# Shaping a minibinder against a BrnT family toxin

The site on this BrnT family toxin from Pseudomonadota posed a mixed chemical problem: an exposed strand edge offering backbone hydrogen bonds, flanked by aromatic side chains and bordered by lysines. Nobody measured binding here; every structure and outcome came from a predictive model.

Target sequence: MKIEYDTLKNQRNIAERSIDFNSVKDFDFATAFFFIDKRKSYPEIRYIAVGYLKKRLHVLCFSKINNGIRVISFRKANAREGVKYEKLLTLD

Starting binder: MIISKEFFVKDENGRKVKVRFYGRRKGDIEVAVQFVPENNATVSIDFLLEGFEKFLKELEEEE

In silico complex, binder last:
């Protein structure tokens, strides 16, 4: 799987959040919940995945590329997002 | 309204993995995707996104 990103964005994310975009390789897509990002009208579809990286819930925003993804943002989930994740686990 | 469908997708070894997709509609689309892999199979993101796109397409076609 190919992982693309803006190098400057990744540098800022490492400096400010201690999260390297390359760590997406360890993100647990299997238990994640996926959404379409509708916050803006984007030229390509952007996806949001809420799932675990190393026992901590994270939010990944990305778009599809040939043979991979382009990482747009990657951060820890906040408390509101954690509550939403837990509600989704209990859907009947 | 919650809508769910199950699809088979291929894992990285070419095996079929059953994936259950749950969709909750708010306005146009808010789809939460959860899947339950048989035998703890690993599914690459490429195949998961393919299944997700297929799920959305089938929801649109049913209308």
């Amino acid at each position: 799987m190919k992982i693309e990103y803006d190098t400057l964005k990744n540098q800022r994310n490492i400096a400010e959040r201690s999260i390297d975009f390359n760590s997406v390789k360890d993100f647990d897509f299997a238990t994640a919940f996926f959404f379409i990002d509708k916050r803006k009208s984007y030229p390509e579809i952007r996806y949001i995945a809420v799932g675990y990286l190393k026992k901590r819930l994270h939010v990944l925003c990305f778009s599809k590329i040939n043979n991979g993804i382009r990482v747009i943002s990657f951060r820890k989930a906040n408390a509101r997002e954690g509550v939403k994740y837990e509600k989704l686990l209990t859907l009947d | 309204m919650i809508i769910s469908k199950e699809f088979f997708v291929k894992d990285e070894n070419g095996r079929k993995v059953k994936v259950r997709f749950y969709g909750r509609r708010k306005g146009d689309i808010e789809v939460a995707v959860q899947f339950v892999p048989e035998n703890n199979a690993t599914v690459s993101i490429d195949f998961l996104l393919e299944g997700f796109e297929k799920f959305l397409k089938e929801l649109e076609e049913e209308e």

The 63-residue binder paired its third strand with the target's strand, through a backbone hydrogen bond from binder Val33 to target Phe34, and laid its helix alongside. Each trial mutated the best binder so far, called the template.

## Trial 1: Ile29Asp, Phe35Tyr, Leu48Ile

Binder loop residue Ile29 grazed target Lys38, strand residue Phe35 rested on target Ala30, and helical Leu48 had no steady partner. The mutant was expected to be a much stronger binder and became the template. Tyr35 reached target Phe29 and Phe34 as well as Ala30, while Asp29 and Ile48 made no lasting contact. Broader aromatic packing may have helped, though no mutation was tested alone.

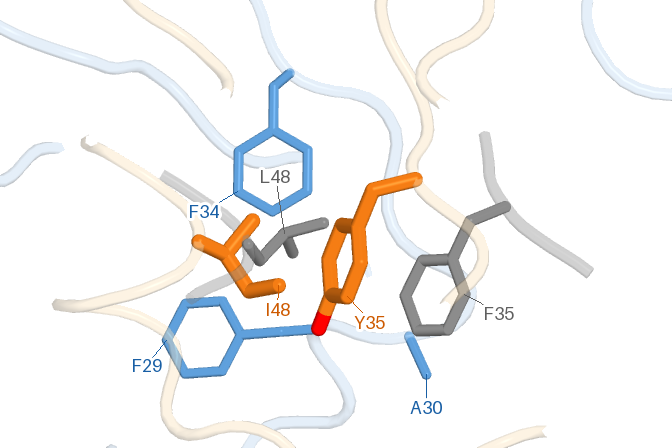
Phe35Tyr and Leu48Ile near target Phe29, Ala30 and Phe34, with old side chains gray, new ones orange and target residues blue. Dashes in these pictures mark polar contacts in a single prediction; the text goes by what most predictions agree on, which may be fewer bonds.

## Trial 2: Val31Met, Ala32Leu, Tyr35Glu

On the pairing strand, Val31 brushed target Phe34 and Phe35, Ala32 nestled against target Phe33, Phe35 and Leu88, and Tyr35 covered its aromatic patch. The mutations were predicted to destabilize the complex severely. The binder could not be placed reliably; crowding at position 32 or a carboxylate among aromatics could have been responsible.

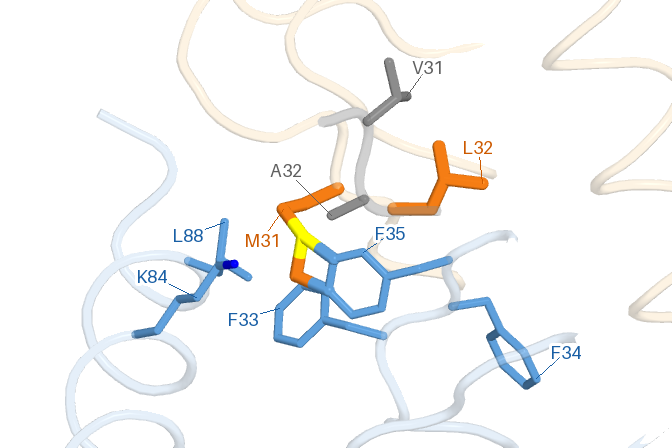
Ala32Leu and Val31Met with target Phe33, Phe34, Phe35 and Leu88.

## Trial 3: Asp46Ser

Helical Asp46 touched target Met1, Asn67 and Gly68, hydrogen-bonding to the glycine's backbone. A much weaker binder was expected. Serine only skimmed target Asn67 and Gly68, and binder Tyr35 lost target Phe29 and Phe34, suggesting that the aspartate helped seat this particular template.

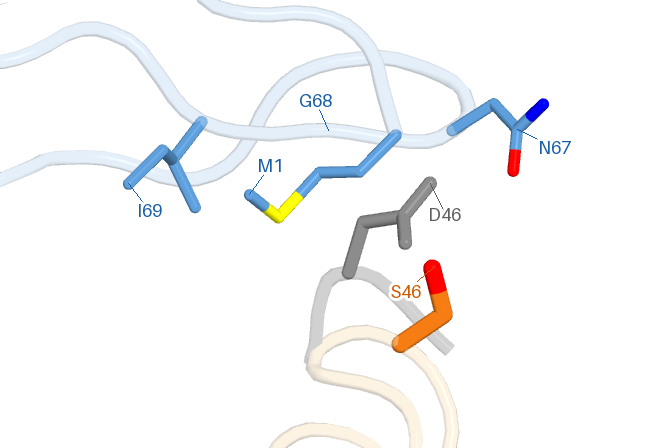
Asp46Ser with target Met1, Asn67 and Gly68.

## Trial 4: Lys26Val

Lys26, on the second strand, lay against target Leu88 and Leu91, close to target Lys87. This mutation was predicted to stabilize the complex and was kept. Valine retained the Leu88 contact, and binder Arg24 gained a hydrogen bond to that leucine's backbone. Relief of lysine–lysine repulsion was the likely explanation.

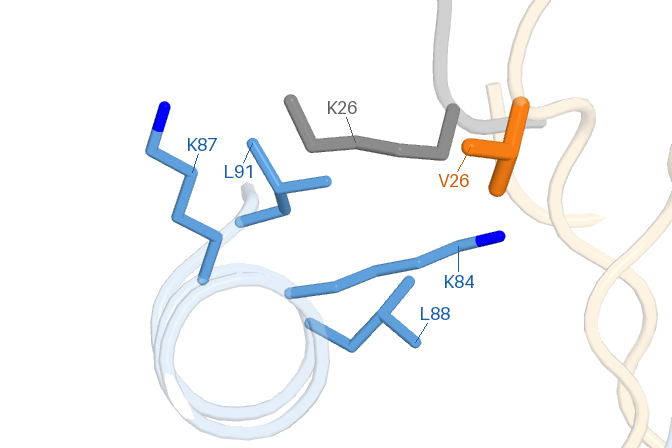
Lys26Val with target Lys87, Leu88 and Leu91.

## Trial 5: Gln34Leu, Glu53Asp

Strand residue Gln34 leaned on target Phe33, while helical Glu53 brushed target Ile45, Tyr47 and Lys64. The pair was expected to give a far weaker binder. Leu34 added target Thr31 and Asp53 hydrogen-bonded to target Tyr47, but binder Asp46 lost contact with target Met1 and some with Gly68. The local gains perhaps came at the expense of the helix's seating.

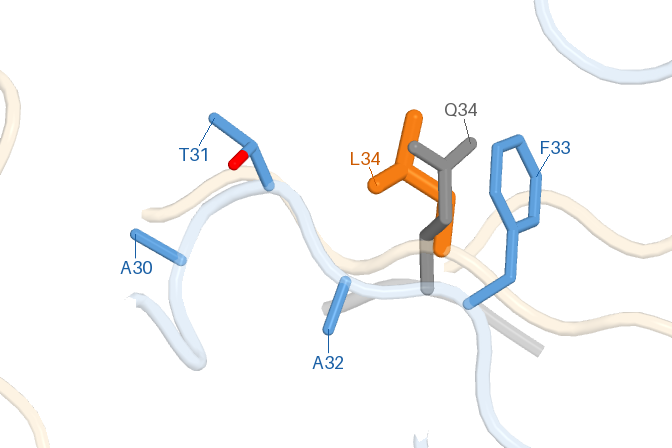
Gln34Leu with target Thr31 and Phe33.

## Trial 6: Glu30Val, Gln34Val, Phe52Trp

Strand residue Glu30 lay on target Phe35 and formed a salt bridge with target Lys84. Gln34 met target Phe33, and helical Phe52 met target Phe34 and Tyr47. Prediction indicated a sharply destabilized complex, with no trustworthy binding arrangement. The missing carboxylate and the bulky indole were both plausible causes.

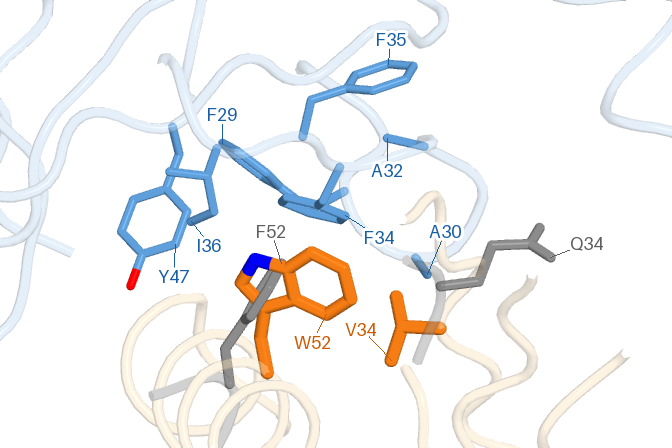
Phe52Trp and Gln34Val with target Phe34, Ile36 and Tyr47.

## Trial 7: Glu30Lys, Val33Ile, Ile45Arg

Glu30 paired with target Lys84, Val33 bonded to the target's strand, and helical Ile45 sat among target Met1, Phe29 and Phe34. The result was expected to be a much weaker binder. Ile33 kept the backbone bond, but Lys30 put like charges together, and Arg45 left target Phe34 for the backbone of target Lys25. Either new charge may have been misplaced.

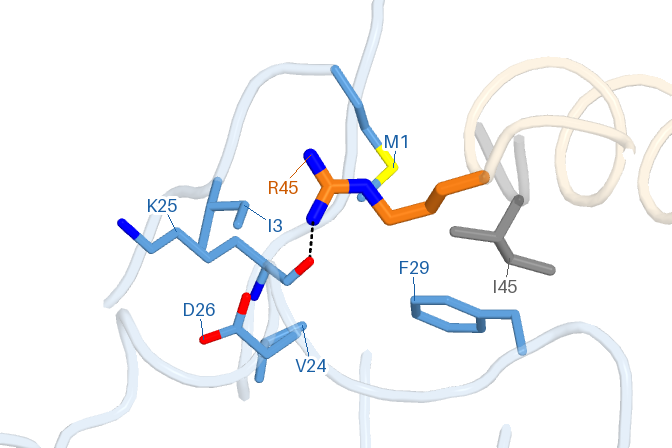
Ile45Arg with target Met1, Lys25 and Phe29, the old binder overlaid on the new pose.

## Trial 8: Ser44Asp, Phe52Val, Leu56Ile

Loop residue Ser44 grazed target Met1; on the helix, Phe52 touched target Phe34 and Tyr47, and Leu56 touched target Ile36. Together the mutations were predicted to stabilize the complex, and all were carried forward. Asp44 settled against Met1, Val52 kept Tyr47, and Ile56 kept Ile36. Binder Glu60 gained a salt bridge with target Lys38, possibly because a slimmer helix face fitted more closely.

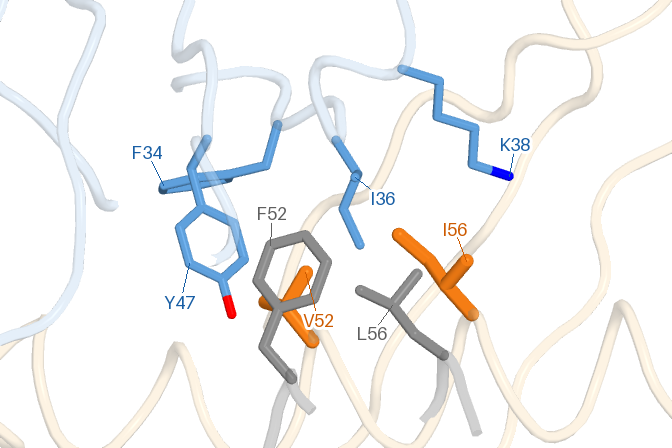
Phe52Val and Leu56Ile with target Phe34, Ile36, Lys38 and Tyr47.

## Trial 9: Asp29Tyr, Ala32Ile, Glu60Asp

Asp29 lightly touched target Lys38, which formed a salt bridge with helical Glu60, and Ala32 sat against target Phe33, Phe35 and Leu88. A far weaker binder was expected. Tyr29 bonded backbone to backbone with Lys38 and Asp60 kept the bridge, but Ile32 lost Phe33, and binder Glu30 parted from target Lys84. As in trial 2, position 32 may have lacked room.

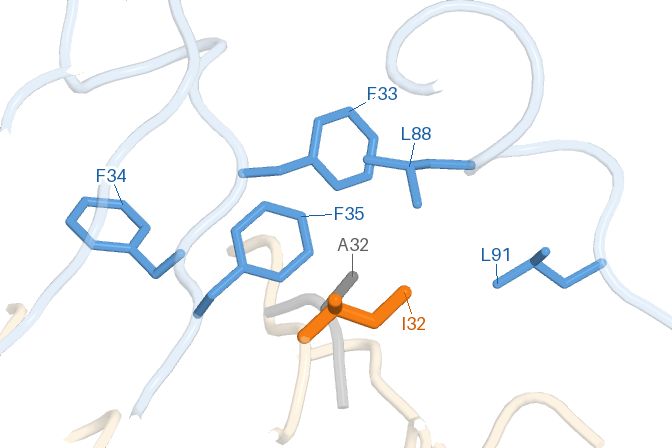
Ala32Ile with target Phe33, Phe35 and Leu88.

## Trial 10: Ile45Met, Leu49Ile

These helix residues faced hydrophobic surface: Ile45 met target Met1, Phe29 and Phe34, and Leu49 met target Phe34, Tyr47, Phe62 and Lys64. Replacing them was predicted to destabilize the complex greatly. Met45 kept the same partners, but Ile49 lost Phe34 and binder Val52 lost Tyr47. Side-chain shape apparently mattered beyond hydrophobicity.

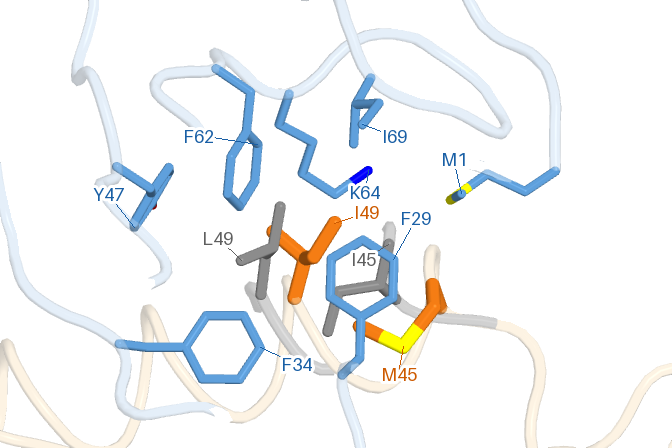
Leu49Ile and Ile45Met with target Phe29, Phe34, Tyr47 and Phe62.

## Trial 11: Asp46Ser, Glu61Ala

Asp46 touched target Met1 and bonded to the backbone of target Gly68; helical Glu61 had no steady partner. Predicted binding was essentially unchanged, and the template stayed. Ser46 lay against target Asn67 and Gly68 without the hydrogen bond, while Ala61 stayed clear. Unlike in trial 3, binder Tyr35 held its contacts, so the aspartate's value seemed to depend on context.

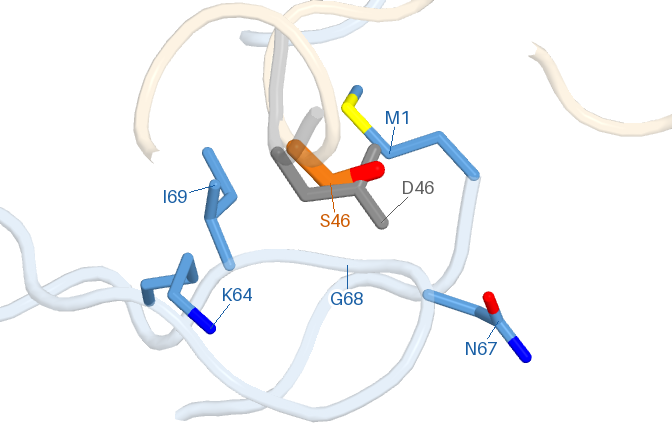
Asp46Ser with target Met1, Asn67 and Gly68.

## Trial 12: Glu30Ile, Glu53Asp

Glu30 engaged target Phe35 and Lys84, and Glu53 rested on target Ile45. This variant was expected to be a much weaker binder. Ile30 hardly reached the target, Asp53 again bonded to target Tyr47, and binder Tyr35 lost target Phe29 and Phe34. The new hydrogen bond apparently could not offset those losses and the missing salt bridge.

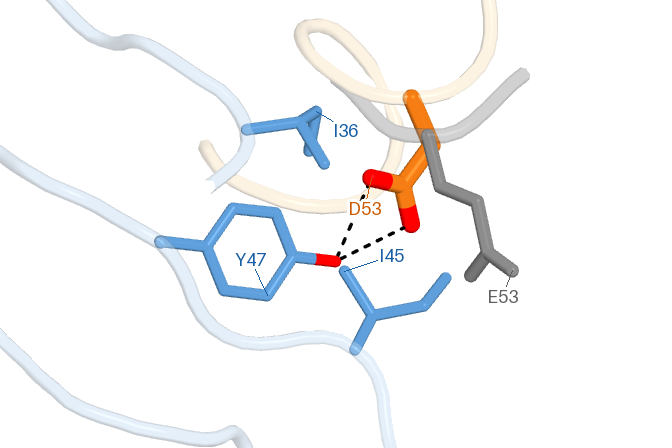
Glu53Asp with target Ile36, Ile45 and Tyr47.

## Trial 13: Val26Gly, Ile45Met, Glu53Phe

Val26 brushed target Lys84 and Leu88, binder Ile45 met target Met1, Phe29 and Phe34, and Glu53 touched the target's own Ile45. Strong destabilization was predicted. The binder shifted, with Gly26 just grazing Leu88 and Met45 trading Phe34 for target Lys25. Phe53 reached target Tyr47, Phe62 and Lys64, perhaps competing with binder Leu49 for that surface.

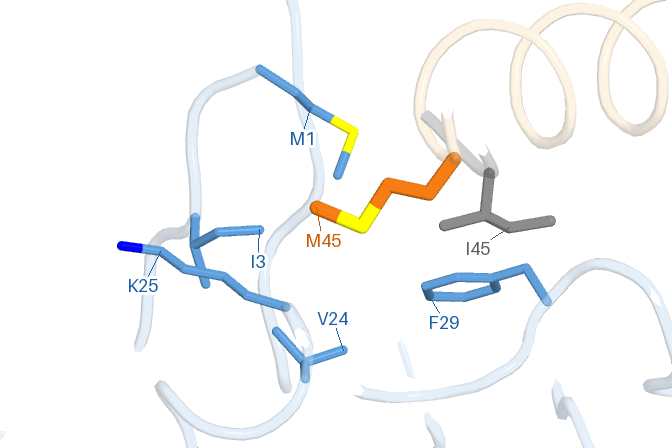
Ile45Met with target Met1, Lys25 and Phe29, the old binder superposed on the new pose.

## Trial 14: Glu30Ile, Asp46Ser, Glu50Asp

Glu30 paired with target Lys84, Asp46 bonded to target Gly68, and helical Glu50 paired with target Lys64. The mutant was expected to be a weaker binder. Asp50 preserved its salt bridge, Ser46 behaved as in trial 11, and Ile30 made no steady contact. Since serine had been tolerated in this template, suspicion fell mainly on losing Glu30.

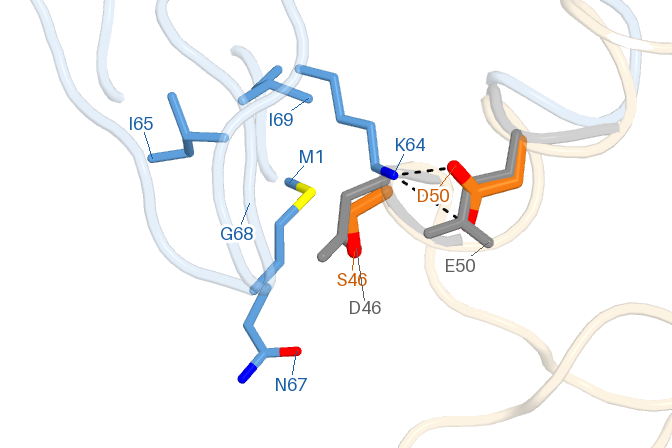
Asp46Ser and Glu50Asp with target Lys64, Asn67 and Gly68.

## Trial 15: Val31Tyr, Gln34Arg

Val31 skimmed target Phe34 and Phe35, and Gln34 leaned on target Phe33. These strand mutations were predicted to stabilize the complex and entered the template. Tyr31 and Arg34 kept the same partners. Arginine can stack on an aromatic ring, but the contacts did not explain the gain.

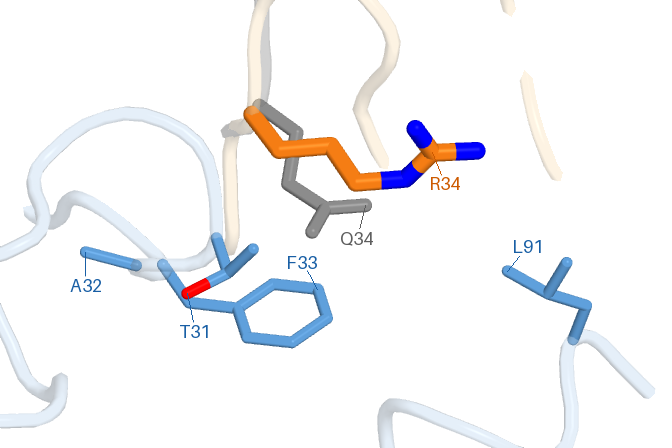
Gln34Arg with target Thr31, Ala32 and Phe33.

## Trial 16: Val26Met

Val26 made only glancing contact with target Phe35 and Leu88. The mutant was expected to bind about equally well and was not kept. Methionine lay against target Lys84 and Leu88, while binder Arg24 lost its packing against Leu88, perhaps an even exchange.

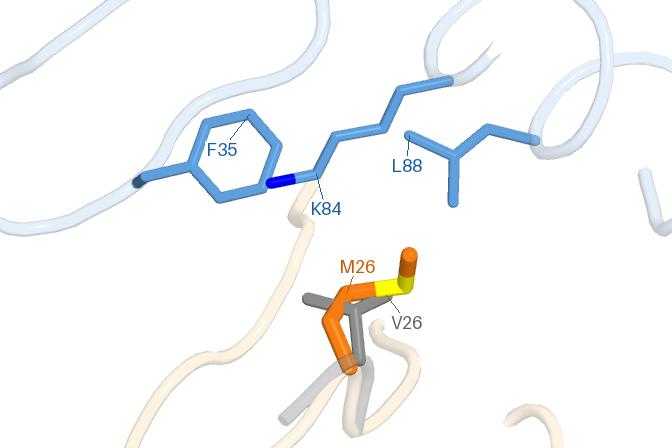
Val26Met with target Phe35, Lys84 and Leu88.

## What the target wants

The best design came from trial 15 and combined the mutations of trials 1, 4, 8 and 15. It had a confidently modelled interface and was expected to be a much stronger binder than the start.

Final binder: MIISKEFFVKDENGRKVKVRFYGRRVGDDEYAVRYVPENNATVDIDFILEGVEKFIKELEEEE

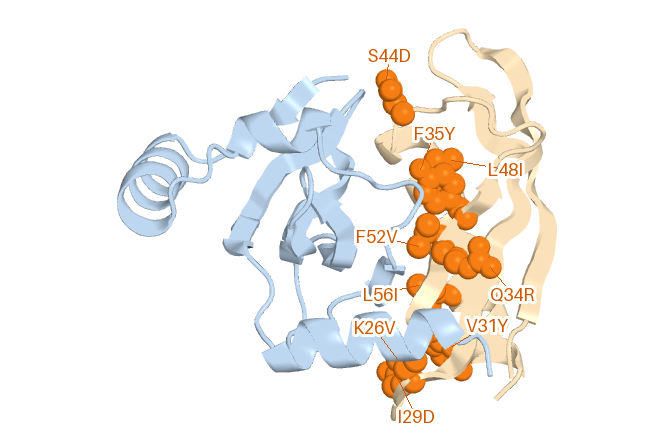
The final complex, target pale blue and binder pale orange, with side chains that differ from the start as orange spheres.

The predictions favored a strand paired through binder Val33 to target Phe34, with small Ala32 against target Phe35 and Leu88, Arg34 on target Phe33, and aromatic Tyr35 over target Phe29, Ala30 and Phe34. On the helix they favored aliphatic side chains: Ile45 against target Met1, Phe29 and Phe34, Leu49 against target Tyr47 and Phe62, Val52 against target Tyr47, and Ile56 against target Ile36.

Around this core, acids answered the target's lysines: binder Glu30 met Lys84, Glu50 met Lys64, and Asp29 and Glu60 met Lys38. Binder Arg24 paired with target Asp92. Position 26 suited an uncharged, hydrophobic side chain, and Asp46 was the safer choice beside target Gly68.

The predictions argued against lysine at binder position 26, enlarging Ala32, and replacing Glu30, Ile45, Leu49 or Glu53, although only the first of these rested on an isolated mutation.